A phenylalanine on a beta strand, set among charged and aliphatic residues, marks this site on primosomal replication protein N from Pseudomonadota. The binder is a nanobody, numbered sequentially along its chain. All structures and outcomes here come from a structure prediction model, and real binding may differ.

Target: MSRRTLGTNLLVIDGEVVQIETLRYTPAGIPLLSFVLRHLSEQVEAGMQRRVECDVNAMVMGPLAEKSQSIKVGEFVKASGFLAKRSLKSTQLVMHINTLDAI

Starting nanobody: QVQLQESGGGLVQAGGSLRLSCAVSGSNLYIARMDWYRQAPGKQRELVASLTISGITNYADSVKGRFTITRDNAKNTVYLQMNSLKPEDTAVYYCHAKIRNFGPNGELEDYWGQGTQVTVSS

Co-folded model of the target and the binder:
């Protein structure tokens, strides 16, 4: 049997919730929660320490979205998931979260 | 290495004011959030006020309008101005901070001070 090859697309990041939208639903009735994570860290790049600050557009779908709607602006979270375009025609990336934990 | 030191507690009459300070010592720190918690005898520790590096504040309902949290970045110090104090504000007040230590991919960690007593007499 030939082995099925799956693409790699994994992002793990922590940050402050600086914006959060009200829970909404897709036409299929799937819960959807959108927010912005502000990340601040020091990273090693080319052998040098670098300060990294960035805002990540993030979304959660399904039961995790309903569980997560109690998260408030100013809370810190650690998330894992994958990147995709906001829409087929968008140049913006959105993190699609698979796990989300308060820290 | 990282230490949080509270000061400014004491005895005050109802209606009075106190200003608590919490200084963070250490080098190469990213202080993501600084908070004040309090714990009265026989009660659970509760969040009083928080201030994030983005400038977002949160206050417990019982202290809104009376307490103000501020931060002096040059001194790595957070303050809690407590006005119109009531006997129910009597507690040990604890400084708490979420801090990322130096080095790549350092995690945010929680640090606590030892607490300072605030006693409000009628």
């Amino acid at each position: 049997m030939s082995r099925r090859t799956l693409g790699t697309n994994l992002l793990v990041i922590d940050g402050e919730v600086v914006q959060i939208e009200t829970l909404r639903y897709t036409p299929a009735g799937i819960p959807l929660l959108s927010f912005v994570l502000r990340h601040l860290s020091e990273q090693v790049e080319a052998g040098m320490q670098r300060r990294v600050e960035c805002d990540v557009n993030a979304m959660v779908m399904g039961p995790l979205a309903e569980k997560s709607q109690s998260i408030k602006v100013g809370e810190f979270v650690k998330a894992s998931g994958f990147l995709a375009k906001r829409s087929l025609k968008s140049t913006q990336l959105v993190m699609h979260i698979n796990t989300l934990d308060a820290i | 290495q990282v230490q949080l030191q509270e000061s400014g507690g004491g005895l005050v009459q109802a209606g009075g004011s106190l200003r608590l300070s919490c200084a963070v010592s250490g080098s190469n720190l990213y202080i993501a959030r600084m908070d004040w918690y309090r714990q009265a005898p026989g009660k659970q520790r509760e969040l009083v006020a928080s201030l994030t590096i983005s400038g977002i504040t949160n206050y417990a309902d019982s202290v809104k309008g009376r307490f103000t949290i501020t931060r002096d970045n040059a001194k790595n110090t957070v303050y809690l101005q407590m006005n119109s104090l009531k006997p129910e504000d009597t507690a040990v007040y604890y400084c708490h901070a979420k801090i990322r230590n130096f080095g790549p991919n350092g995690e945010l960690e929680d640090y606590w001070g030892q607490g300072t007593q605030v006693t409000v007499s009628s």

That phenylalanine is the target's F76. In the starting pose, the binder's CDR1 loop lies against F76 and L40, CDR2 meets E16, R38 and G74, and CDR3 reaches D14, V44 and F76. Every change is made to the binder, and each round is compared with the incumbent, the best design so far.

## Round 1: positions 30 and 54

What do Y30W in CDR1 and S54R in CDR2 do together?

Prediction: They greatly destabilize the complex. In the incumbent, Y30 rests against the target's L40 and R51, while S54 hydrogen-bonds to its E16 and R38. Both replacements are bulkier, and arginine could repel R38, but the variant has no reliable pose to show which matters.

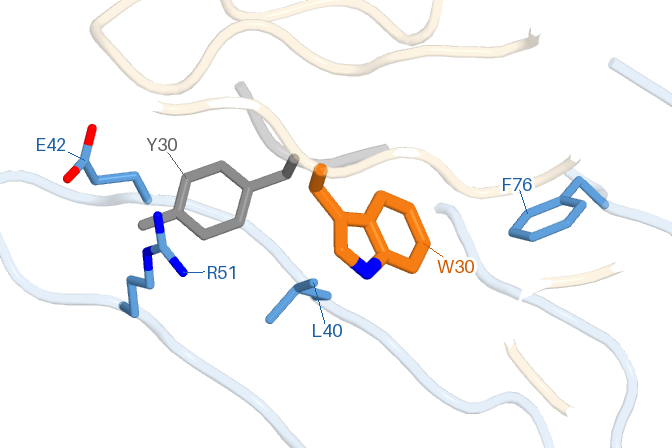
Y30W near the target's L40, E42, R51 and F76, with the old side chain gray, the new one orange and target residues blue. Here and below, any dashes link polar atoms that lie close in one sampled model; some don't hold up in repeat predictions, and the text doesn't count them.

## Round 2: position 54

How does S54L fare alone?

Prediction: The nanobody is far less likely to bind, and the model cannot place it confidently. Leucine cannot make serine's hydrogen bonds to the target's E16 and R38. A greasy side chain probably suits these charged neighbours poorly.

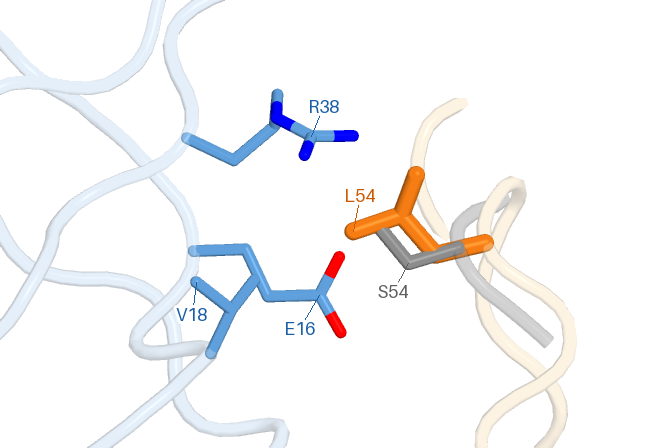
S54L beside the target's E16, V18 and R38.

## Round 3: positions 33, 54 and 103

What follows from R33E, S54V and G103N, one in each CDR?

Prediction: A large loss of stability, with no dependable pose. R33 lies against the target's F76, and glutamate reverses its charge near the acidic E16. Valine removes the hydroxyl at 54, while the binder's G103 only grazes the target. The effects cannot be separated.

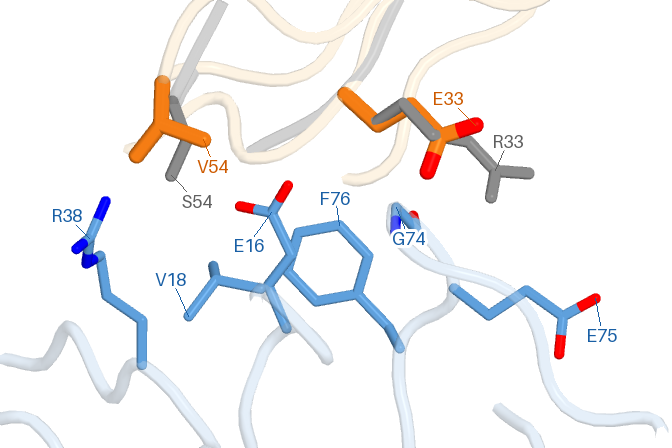
S54V and R33E laid onto the incumbent's pose, near the target's E16, R38 and F76.

## Round 4: positions 54, 56 and 108

How does the complex respond to S54G and I56T in CDR2, with L108W in CDR3?

Prediction: It is strongly destabilized, and its arrangement becomes uncertain. Glycine has no side chain for hydrogen bonding. Threonine offers less nonpolar surface where I56 covers the target's V18, V73 and G74, and tryptophan adds bulk where L108 meets F76. Any of these could contribute.

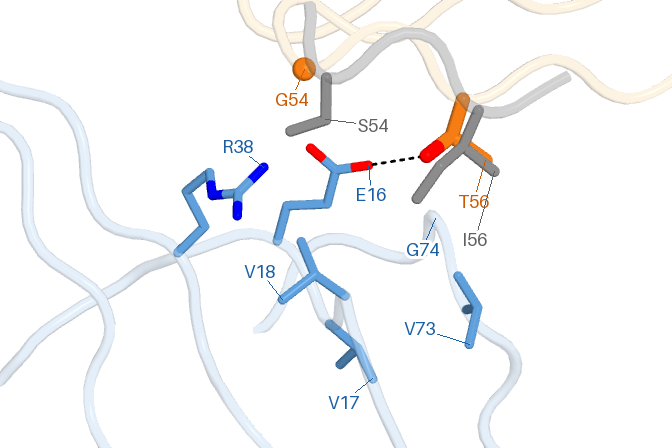
I56T and S54G near the target's E16, V18, R38, V73 and G74.

## Round 5: positions 30, 52 and 56

What happens with the aliphatic replacements Y30V, T52L and I56V?

Prediction: Binding is about as likely as before, by the model, so the incumbent stays. V30 touches the target's L40, S41 and E42, while V56 has no lasting contact. Both L52 and the unchanged S54 lack the earlier hydrogen bonds to E16, and S54 also lets go of R38. However, the binder's R33 now forms a salt bridge with E16, and its I53 backbone bonds to the same glutamate. New partners for E16 may offset the losses.

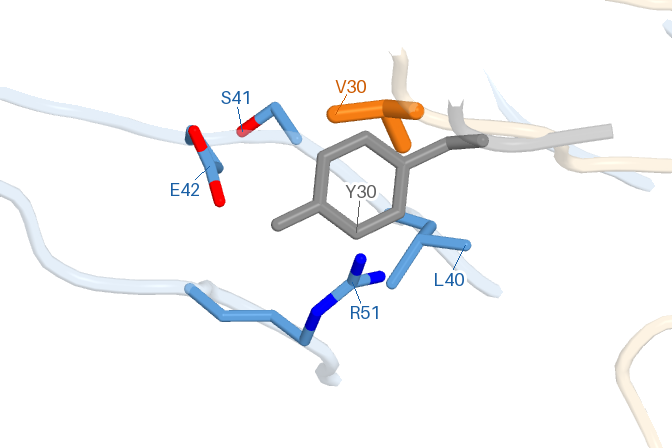
Y30V beside the target's L40, S41, E42 and R51.

## Round 6: positions 32 and 54

What does A32T in CDR1 do when paired with S54L?

Prediction: The pair makes binding much less likely and yields no trustworthy pose. A32 sits against the target's F76, where threonine would add a polar branch. Since S54L alone has a similar outcome, this says little about threonine beyond its failure to compensate.

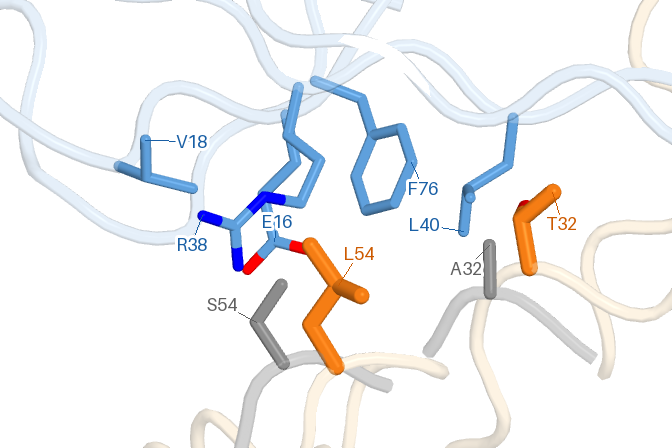
S54L and A32T near the target's E16, R38, L40 and F76.

## Round 7: positions 53, 100 and 104

What comes of I53Y in CDR2, with R100N and P104S in CDR3?

Prediction: The complex is severely destabilized, and the model settles on no pose. R100 forms a salt bridge with the target's D14 and a hydrogen bond to the L40 backbone; asparagine lacks its charge and reach. Serine would loosen the loop where P104 meets the target's V44, and tyrosine enlarges the binder's barely engaged I53. No single cause is isolated.

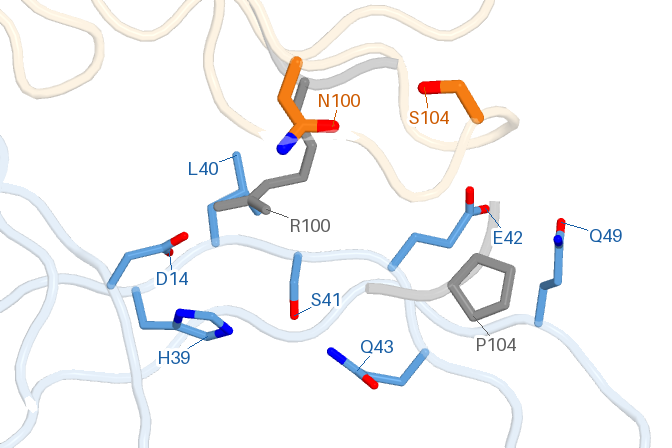
R100N and P104S near the target's D14, L40, S41, E42 and Q49.

## Round 8: positions 32, 103 and 108

What is the effect of A32L in CDR1, with G103R and L108I in CDR3?

Prediction: They stabilize the complex, and all three enter the incumbent. L32 keeps alanine's contact with the target's F76 and also reaches L40, plausibly burying more nonpolar surface. The binder's R103 and I108 only brush the target. Elsewhere, its I53 gains contact with L40 as Y30 loses it, and N58 bonds to the target's V73 backbone. Leucine is a tempting explanation, but the credit belongs to the set.

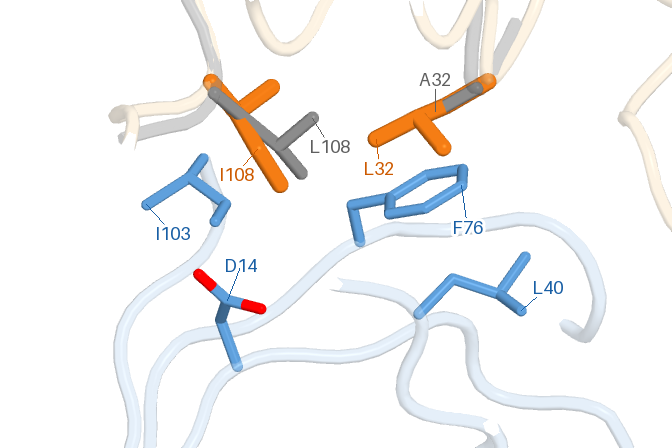
L108I and A32L near the target's D14, L40, F76 and I103.

## Round 9: positions 52, 100 and 104

How do T52V, R100G and P104A affect binding?

Prediction: It becomes far less likely, with no convincing pose. Valine resembles T52 in shape but cannot hydrogen-bond to the target's E16. Glycine removes R100's salt bridge with D14, and alanine lacks the proline ring that meets V44 and Q49. Round 5 tolerates a nonpolar residue at 52, so suspicion leans toward the CDR3 changes.

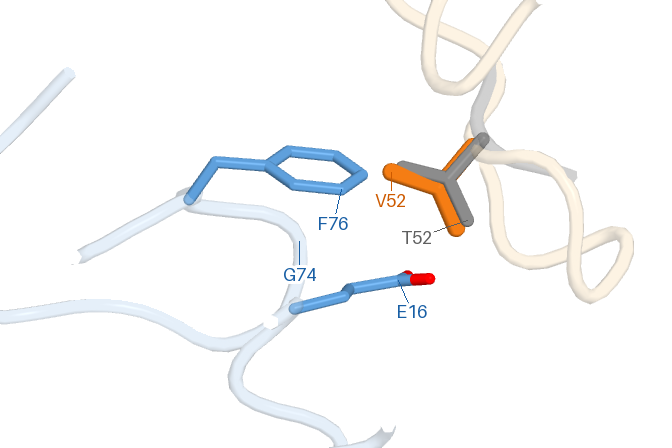
T52V laid onto the incumbent's pose, near the target's E16, G74 and F76.

## Round 10: positions 33 and 105

What do the aromatic replacements R33Y and N105F do?

Prediction: They sharply destabilize the complex, leaving the pose unresolved. R33 lies against the target's F76 and hydrogen-bonds to the G74 backbone, a combination tyrosine may not reproduce. N105 bonds to the target's E42 backbone through its own, so phenylalanine might act by reshaping CDR3.

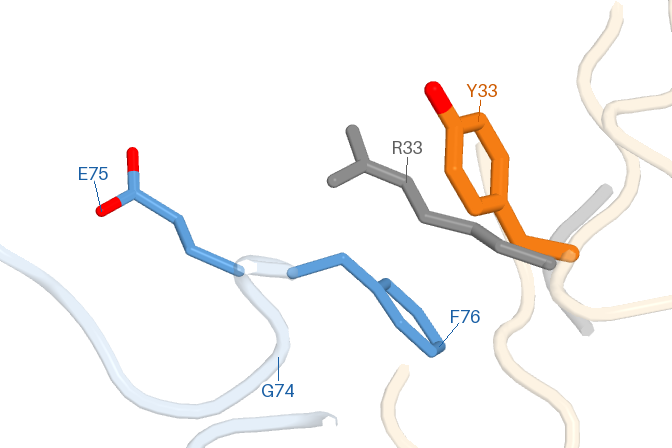
R33Y beside the target's G74, E75 and F76.

## Round 11: positions 58 and 101

What results from N58R in CDR2 and N101R in CDR3?

Prediction: The nanobody is more likely to bind, and both arginines are carried forward. N58's hydrogen bond to the target's V73 backbone gives way to R58 lying along K72 and forming a salt bridge with E75. Position 101 has no steady contact before or after. The new charge pairing may help, though neither change is tested alone.

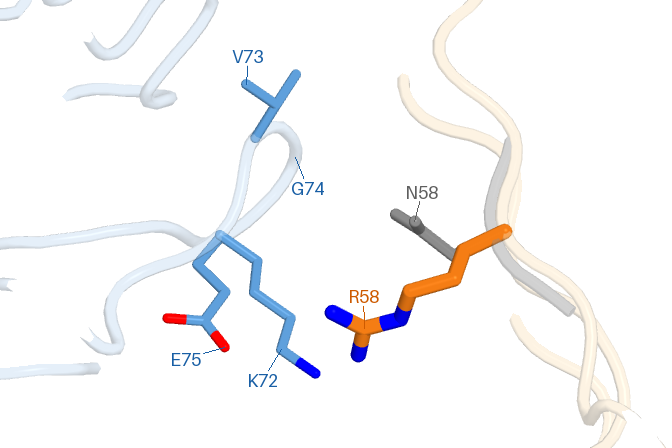
N58R near the target's K72, V73, G74 and E75.

## Round 12: position 102

What does F102K in CDR3 do by itself?

Prediction: It stabilizes the complex and joins the incumbent. Like phenylalanine, lysine rests against the target's E42, and its backbone adds a hydrogen bond to Q49. A flexible, positive side chain probably suits this acidic neighbour better than a ring, although no salt bridge appears.

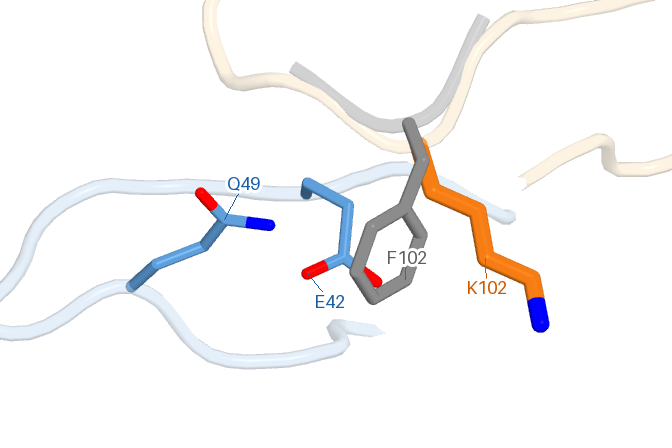
F102K beside the target's E42 and Q49.

## Round 13: position 32

How does L32I, a swap between isomers, turn out?

Prediction: Binding is less likely, by the model. Both residues touch the target's F76, but the surroundings adjust: the binder's T52 gains contact with that ring, K98 loses it, and I108 leaves the target's D14. Branching closer to the backbone may disturb the fit around F76.

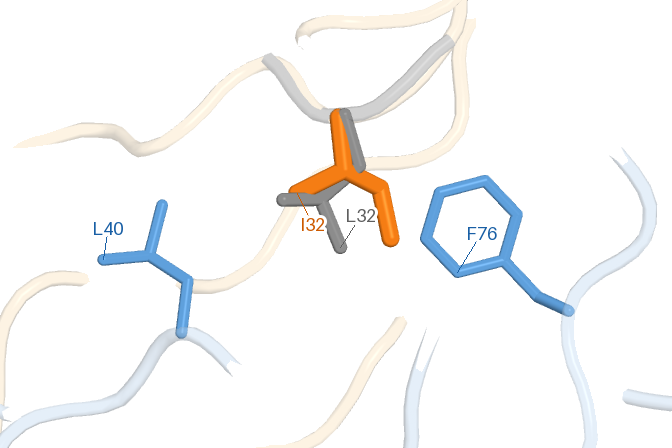
L32I beside the target's L40 and F76.

## Round 14: positions 32 and 102

What happens when L32S accompanies K102F?

Prediction: The complex loses a great deal of stability. S32 still touches the target's F76 but offers little nonpolar surface, and the binder's R33 slips off the ring. F102 meets the target's S41, E42 and R51 without the backbone bond to Q49, while the binder's Y30 loses its hold on E42. Undoing round 12 probably explains part of the drop, and serine may add to it.

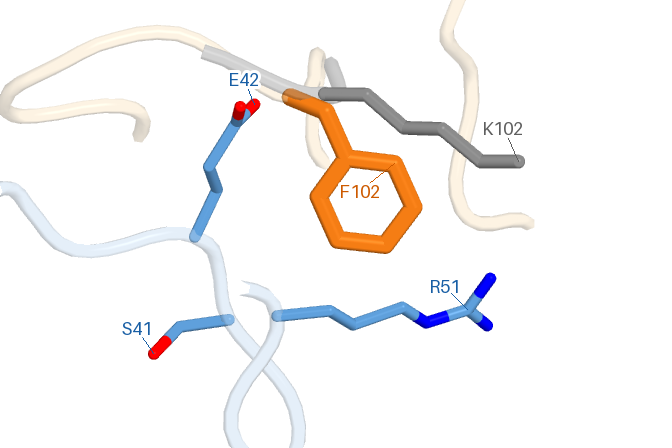
K102F near the target's S41, E42 and R51.

## Round 15: positions 30, 102 and 108

How do Y30N, K102R and I108D fare together?

Prediction: The variant is much less likely to bind and cannot be placed with confidence. Y30 now spans the target's L40, S41 and E42 and hydrogen-bonds to E42, a reach asparagine lacks. Aspartate at 108 could repel the target's D14, which I108 touches. Arginine retains the charge at 102, but its own effect is unknown.

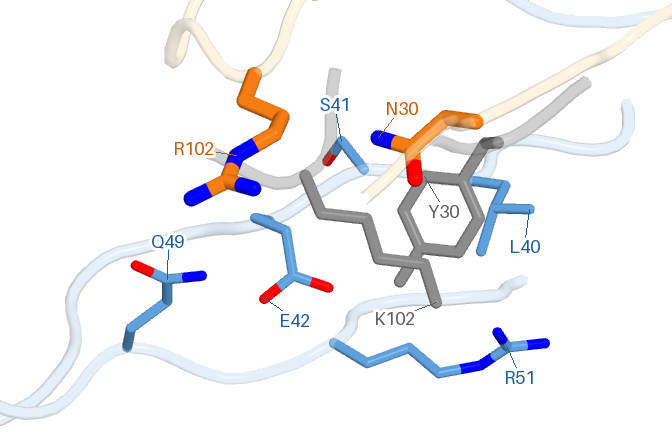
Y30N and K102R laid onto the incumbent's pose, near the target's L40, E42, Q49 and R51.

## Round 16: position 54

What does S54Y do alone?

Prediction: It destabilizes the complex, though a pose survives. Tyrosine gives up serine's hydrogen bonds to the target's E16 and R38, instead lying against R38 and bonding to the target's E53. Its hydroxyl finds a new partner, but serine's compact fit seems preferable.

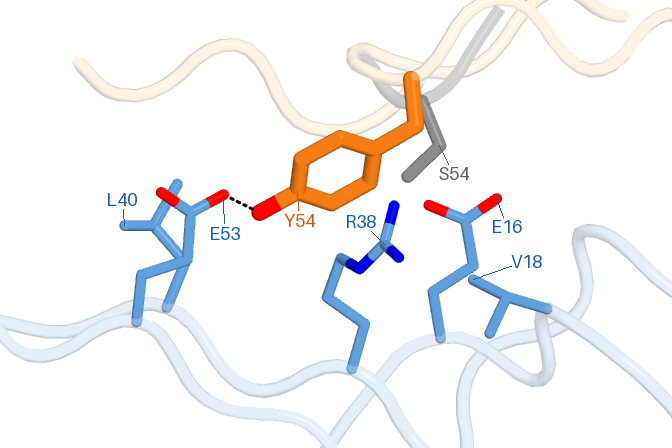
S54Y near the target's E16, R38, L40 and E53.

## Round 17: positions 33 and 53

What follows from R33P in CDR1 and I53L in CDR2?

Prediction: Binding becomes far less likely, and the pose shifts. Proline loses R33's contacts with the target's G74 and F76, and L53 lacks even isoleucine's light touch on E16 and L40. The binder's I56 also leaves the target's V18, and K102 releases Q49. Proline is the more drastic substitution, but its role is not isolated.

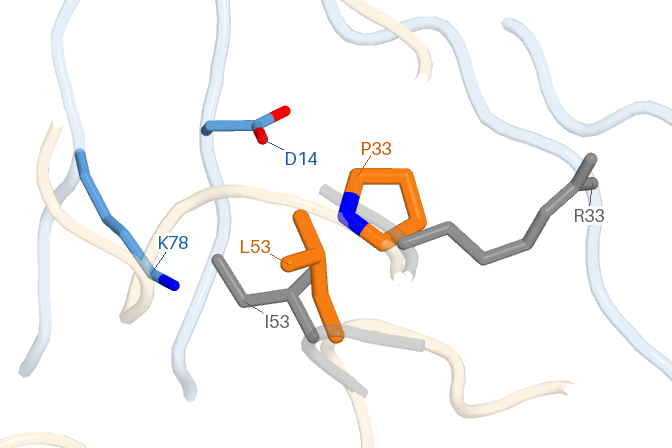
I53L and R33P, with the old binder laid onto the new pose and the target's D14 and K78 drawn.

## What this target wants

The best design is the incumbent from round 12, carrying A32L, N58R, N101R, F102K, G103R and L108I. By the model, it is far more likely to bind than the starting nanobody, and its interface is confidently placed.

Final nanobody: QVQLQESGGGLVQAGGSLRLSCAVSGSNLYILRMDWYRQAPGKQRELVASLTISGITRYADSVKGRFTITRDNAKNTVYLQMNSLKPEDTAVYYCHAKIRRKRPNGEIEDYWGQGTQVTVSS

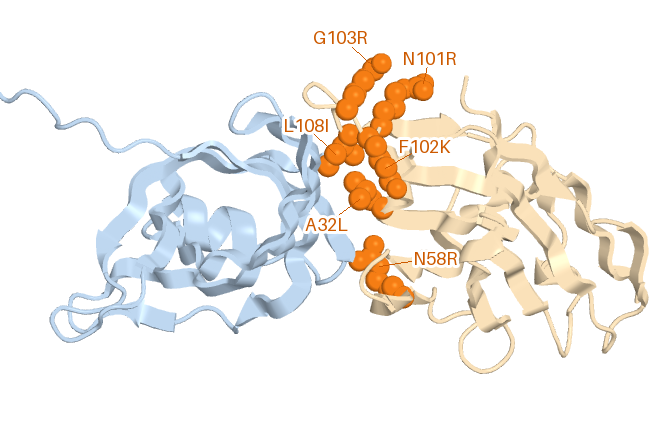
The final complex, with the target pale blue, the binder pale orange and side chains that differ from the start as orange spheres.

The predictions favor covering the target's F76 with the binder's L32, R33 and K98, with leucine preferred to isoleucine at 32. In CDR2 they favor small hydroxyl side chains facing E16, especially S54, and a nonpolar I56 over V18, although round 5 shows that this region can rearrange without cost. Near the target's E42 they favor lysine over phenylalanine at 102, alongside Y30.

The best design also keeps R100 paired with the target's D14, P104 against V44 and Q49, and R58 along K72, though without a persisting salt bridge to E75. These positions change only in groups, so their individual value is less certain.

The predictions argue against replacing S54, particularly with leucine. More tentatively, they discourage giving up R33 or R100, or adding negative charge near the target's D14 and E16.